Client: The target is a putative enoyl-CoA hydratase 1 from Alphaproteobacteria.

Target sequence: MRIDAKDLPTLVGKDLGTTNWVSIDQELINRFADVTNDHQWIHVDVDRAKREYGGTTIAHGFLTLSLMSAMSYELLQIDGIKNGINYGFDKLRFTGAVPPDSRVRMKAKMLSVEAKDNSYRFKRECFVELEGHEKPVIVAEWITMVYV

Starting minibinder: GEIEAQIADLEEFVREGYQDLVDLYEDKKKQLKKIAAAAEELFAKYGENDPEAREKVKEAYGKLETVTFLSLLMILEQIAAAEAEIARLRAQL

Predicted complex (target, then binder):
Amino acid sequence: MRIDAKDLPTLVGKDLGTTNWVSIDQELINRFADVTNDHQWIHVDVDRAKREYGGTTIAHGFLTLSLMSAMSYELLQIDGIKNGINYGFDKLRFTGAVPPDSRVRMKAKMLSVEAKDNSYRFKRECFVELEGHEKPVIVAEWITMVYV
Amino acid sequence: GEIEAQIADLEEFVREGYQDLVDLYEDKKKQLKKIAAAAEELFAKYGENDPEAREKVKEAYGKLETVTFLSLLMILEQIAAAEAEIARLRAQL
Repeated sequence: MRIDAKDLPTLVGKDLGTTNWVSIDQELINRFADVTNDHQWIHVDVDRAKREYGGTTIAHGFLTLSLMSAMSYELLQIDGIKNGINYGFDKLRFTGAVPPDSRVRMKAKMLSVEAKDNSYRFKRECFVELEGHEKPVIVAEWITMVYV
Repeated sequence: GEIEAQIADLEEFVREGYQDLVDLYEDKKKQLKKIAAAAEELFAKYGENDPEAREKVKEAYGKLETVTFLSLLMILEQIAAAEAEIARLRAQL
């Protein structure tokens, strides 16, 4: 949805929708490992994961979290702003593992909007879903500031 | 005061964690039923000794094992960490 910043308070309590699916494969996980220098075996060693517990590798929790940034543009675009700040989170929990060759998506709801002279601080309740599973893999309350 | 409020927040986190375990178990049950049904269909069509059919079933179980086992460990570690912090804070009261 597209909205002017001044109308952000009208969204409190409203469902912002659900994004399209994003694919996560082992190559994406390996590239994230290289970028972050986090090559823990559970993320990159396919043979060891199969040997140790009969399963696959998993994506870094931070990889799945990082995908929320781009996915959020599908749900909310705000006009009338000079800039915005990814402020932080009041709540962030990693609640499930994401194997390679999976798809994830985000759904969000507007929890609150605080208006000040030249800014709006808003908080979204966000869930990252793993395709085929009802249980989310990330539960978050994500705070963004926008300046007008 | 502040210590007691922190304990209350952590106690809620622990309750949410135990609910997450329940939800994980229910999800695992649903996924196992789906895999079993798909396996029955593949084996009826191609035979239970067909190598490609068997590999697809093994792959589905392996992926489910990753999701459920590692998610379980993540949740249990979160609960254990919260309970340890509760104990630490209570010692300060």

Consultant: Every structure, and every gain, loss or tie discussed here, is a computed estimate rather than a measurement.

Client: The first design is M74D. In the binder's second helix, M74 packs against the target's F94, G96 and A97. What happens?

Consultant: Computed binding drops sharply, and the model finds no reliable pose. Aspartate probably cannot fill the space methionine occupies, and burying its charge would be costly. The starting sequence remains the template, the best design so far.

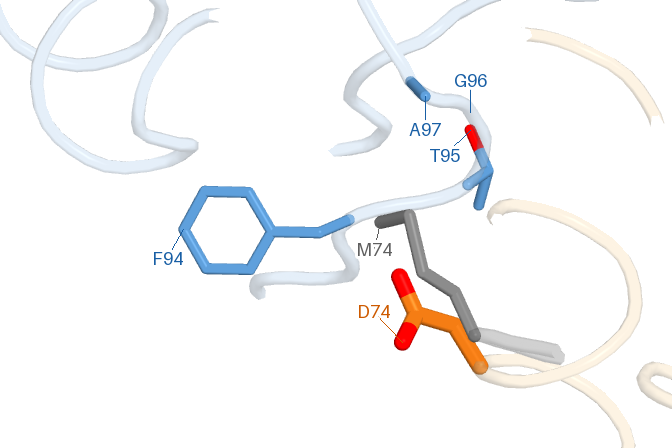
M74D beside target residues F94, T95, G96 and A97, with the old side chain gray, the new one orange and the target blue. Only one of the repeated predictions is pictured each time, with dashes for its possible hydrogen bonds; the discussion ignores those that don't recur across predictions.

Client: What about D27E, in the first helix? D27 rests against the target's H133 and hydrogen-bonds to it.

Consultant: That design is less likely to bind, by the model, and is set aside. Its placement is uncertain, so there are no new contacts to read. The charge is unchanged, which suggests the extra carbon spoils the fit with H133.

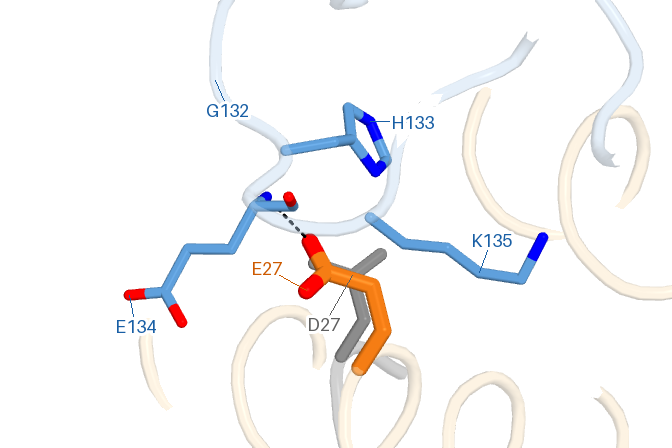
D27E with target residues G132, H133, E134 and K135.

Client: Next is Q31F. Q31 hydrogen-bonds to the target's G132 backbone and lies against H133.

Consultant: Computed binding holds steady, so Q31 stays. Phenylalanine gives up the hydrogen bond but packs against both residues. Meanwhile the binder's K34 bonds to the G132 backbone and its K63 leans on the target's D101, which may compensate.

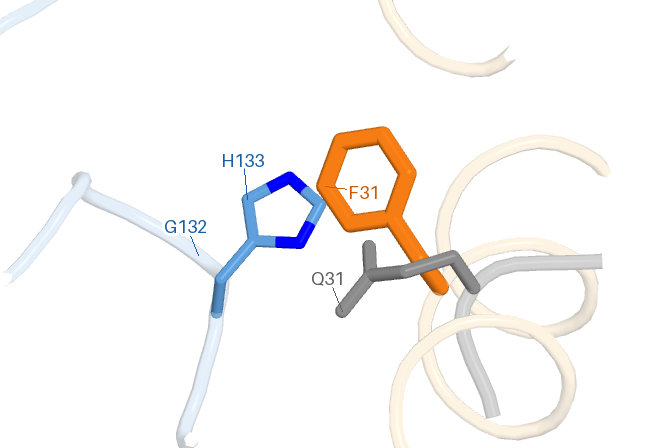
Q31F with target residues G132 and H133.

Client: And Y18R+E65F? Y18, in the first helix, has no lasting target contact, while E65, in the second, grazes the target's Y53.

Consultant: Computed binding goes up, and this becomes the template. F65 packs against Y53, while R18 stays clear of the target. Pairing aromatic rings is a plausible benefit, but the substitutions arrive together, so neither can take the credit.

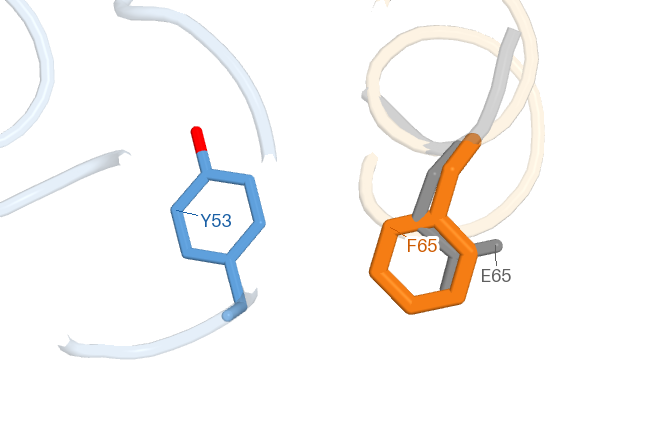
E65F with target residue Y53.

Client: How does S71D fare? The second helix's S71 sits against the target's G96 and hydrogen-bonds to the A97 backbone.

Consultant: By the model, it is far less likely to bind, and S71 is kept. No dependable pose emerges. Serine's small hydroxyl can approach a backbone closely, whereas a larger, charged carboxylate probably crowds the site and sheds water without adequate compensation.

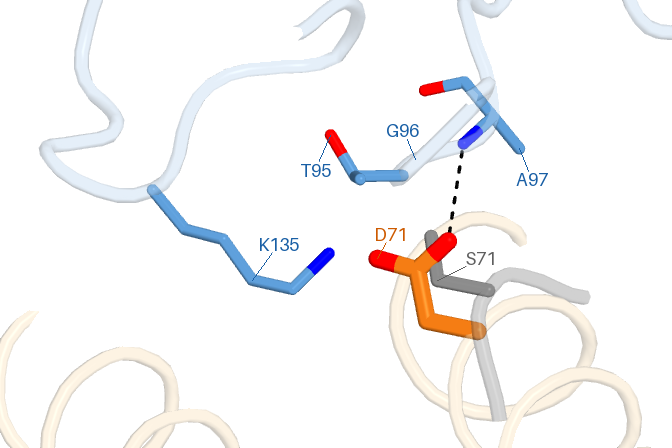
S71D with target residues T95, G96, A97 and K135.

Client: One helical turn along is I75L. I75 only brushes the target's T95 and K135.

Consultant: Computed binding is about the same, so the template keeps isoleucine. Leucine settles against T95, but exchanging similar hydrophobic side chains here apparently adds little.

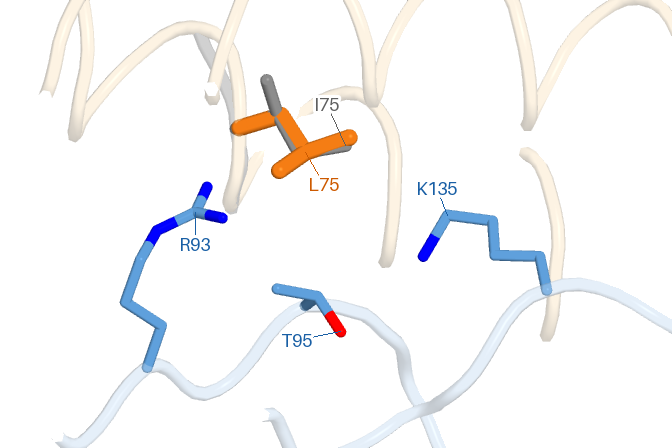
I75L with target residues R93, T95 and K135.

Client: What does I35L do? I35, in the first helix, makes no consistent contact with the target.

Consultant: This design is more likely to bind, by the model, and takes over as the template. L35 makes no consistent contact either, so the interface doesn't explain the gain. Leucine generally favors helices more than isoleucine does, and might steady the binder's fold.

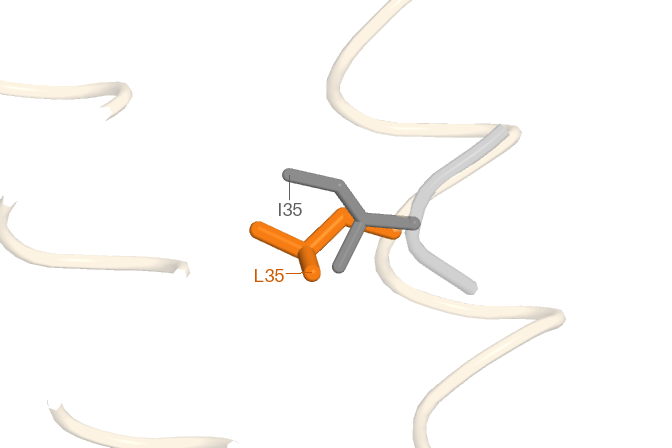
I35L, with no target residue close enough to be drawn.

Client: Now L70F, in the second helix, where L70 nestles among the target's I42, Y53 and I58.

Consultant: Up goes computed binding, and F70 joins the template. The ring meets the same residues and probably fills that hydrophobic patch more fully. The gain comes even though the binder's T66 loses a hydrogen bond to the target's T56, and its V67 loses contact with H133.

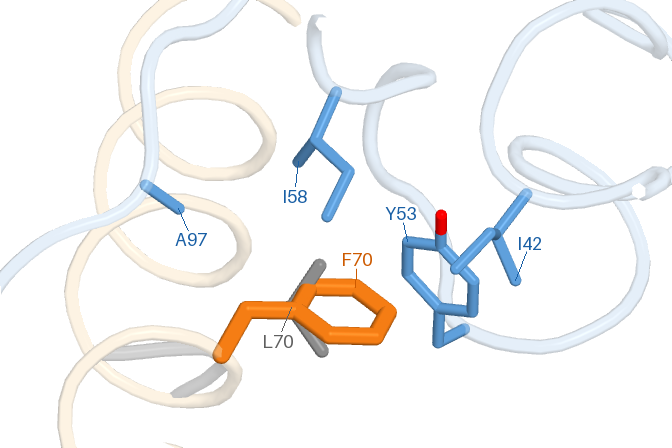
L70F with target residues I42, Y53, I58 and A97.

Client: Then comes I75L+E83Q, both in the second helix. I75 skims the target's T95 and K135, and E83 has no regular partner on the target.

Consultant: Computed binding falls steeply, so neither is adopted. L75 packs against T95 and K135, while Q83 remains unengaged. The binder's D20 gains a salt bridge to K135, but its D27 loses the H133 hydrogen bond and presses against the target's like-charged E134. Its S71 also loses packing with G96. Those shifts may explain the drop, though this design cannot apportion it between the substitutions.

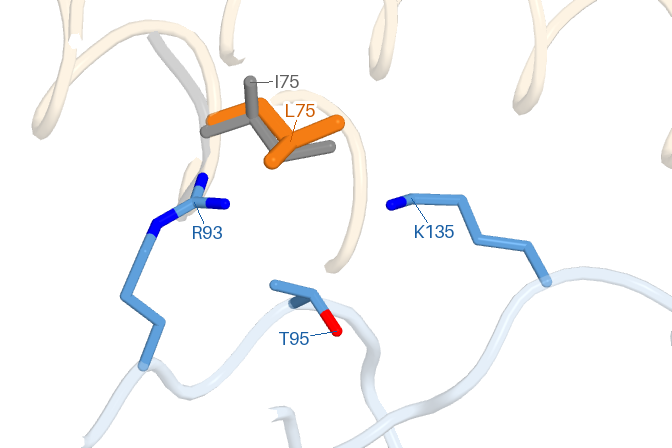
I75L with target residues R93, T95 and K135.

Client: And E83Q alone, at that same position away from the interface?

Consultant: The model rates it less likely to bind, though not as severely as the pair, and E83 stays. Q83 has no steady target contact. The binder's D27 again crowds the target's E134, its K30 stops packing there, and its K28 gains a hydrogen bond to H133. Any effect is presumably indirect. Since I75L was neutral on an earlier template, the pair's larger loss suggests that substitutions depend on context.

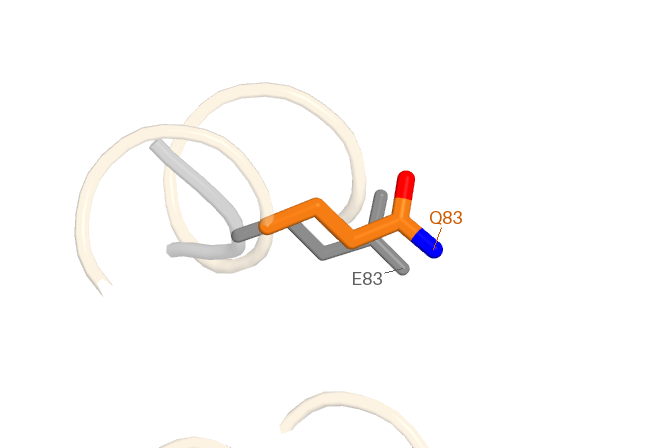
E83Q, with no target residue near enough to show.

Client: What about D20E? In the first helix, D20 forms a salt bridge with the target's R93.

Consultant: Computed binding goes down a long way, and the template is unchanged. E20 keeps the bridge, and the binder's D23 gains one to K135. However, the binder's E16, L24 and D27 lose, respectively, the K91 salt bridge, K135 packing and H133 hydrogen bond, and D27 moves against E134. The longer side chain seems to hold R93 at the price of displacing the helix.

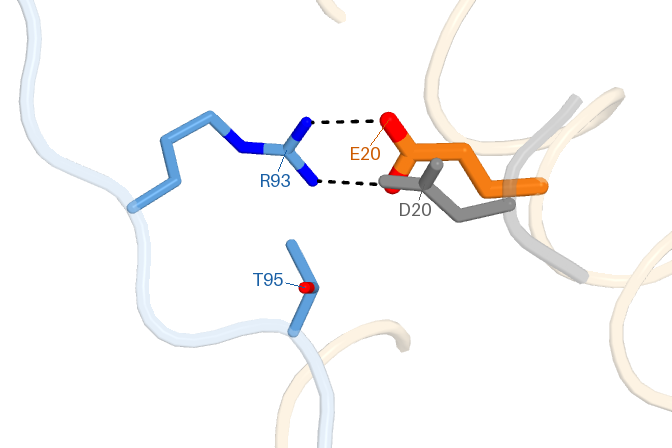
D20E with target residues R93 and T95.

Client: Next, L76E. L76 lies in the second helix without any persistent target contact.

Consultant: Computed binding is essentially unchanged, and leucine is retained. Glutamate finds no partner on the target either, which may be why the charge is tolerated.

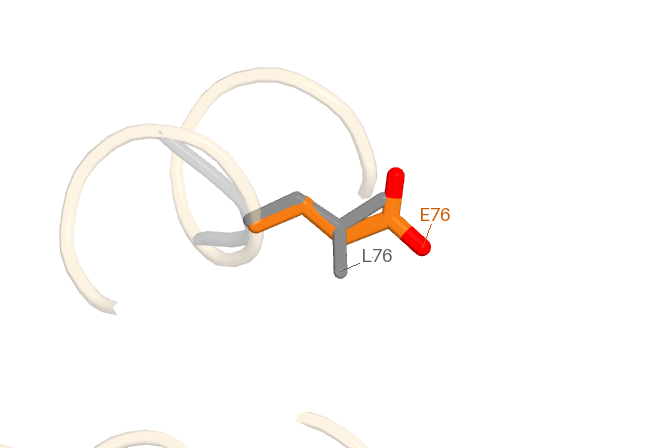
L76E, with no target residue within drawing range.

Client: How about E48K, in the binder's loop? E48 doesn't engage the target.

Consultant: That leaves the design less likely to bind, by the model, so it is dropped. K48 doesn't engage the target either. The binder's K34 gains a hydrogen bond to the G132 backbone and its S71 loses packing with G96, but these contacts offer no clear explanation.

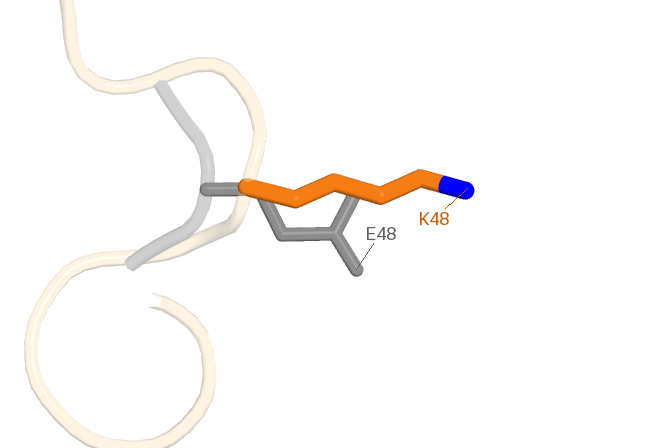
E48K, with no target residue nearby to draw.

Client: And K34R? K34, in the first helix, just reaches the target's G132.

Consultant: Computed binding stays level, and the template keeps lysine. Arginine hydrogen-bonds to the G132 backbone, but a bond at the edge of the interface probably offers little over one with water.

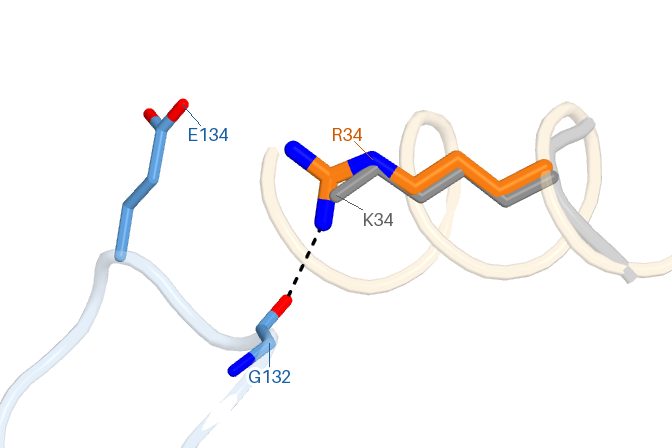
K34R with target residues G132 and E134.

Client: What of D50N, another binder loop position with no lasting target contact?

Consultant: By the model, it is about as likely to bind, and it isn't carried forward. Asparagine also stays off the target, so this charge appears to matter little.

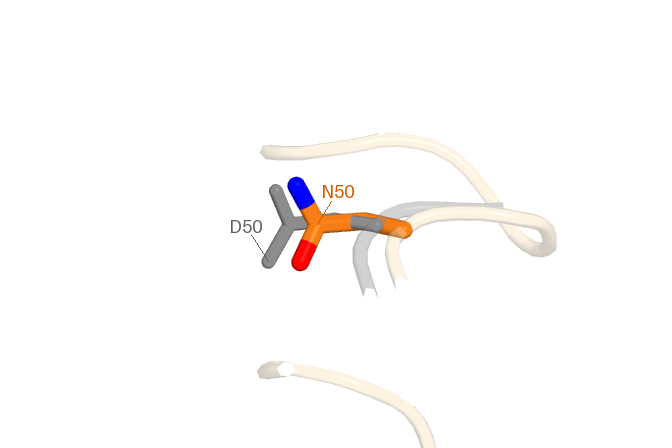
D50N, with no target residue close enough to appear.

Client: Which design is best overall?

Consultant: The one carrying Y18R+I35L+E65F+L70F. It is far more likely to bind than the start, by the model, and its interface is predicted with confidence.

Final sequence: GEIEAQIADLEEFVREGRQDLVDLYEDKKKQLKKLAAAAEELFAKYGENDPEAREKVKEAYGKLFTVTFFSLLMILEQIAAAEAEIARLRAQL

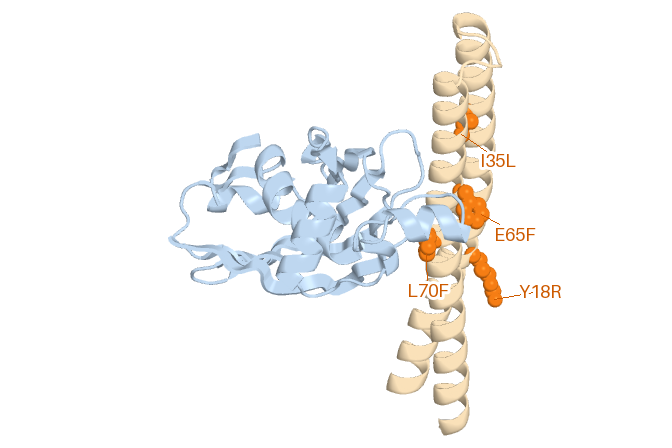
The final complex, with the target pale blue, the binder pale orange and side chains that differ from the start as orange spheres.

Client: So what does this target want from a binder?

Consultant: The predictions favor a hydrophobic face on the binder's second helix: F70 against the target's I42, Y53 and I58, M74 over F94, G96 and A97, and V67 against P99 and L130. F65 adds a ring beside Y53, though its own contribution is untested. Small, neutral S71 bonds to the A97 backbone, while the binder's K63, T66 and Q78 supply further backbone hydrogen bonds.

On the first helix, they favor short acidic side chains, with D20 at the target's R93 and D27 at H133, alongside salt bridges from the binder's E16 to K91 and K30 to E134. Binder positions 31 and 34 appear more forgiving. Away from the interface, the model prefers leucine at 35 and glutamate at 48 and 83. It disfavors aspartate at 71 or 74, lengthening D20 or D27 to glutamate, and shifts that push D27 against the target's E134.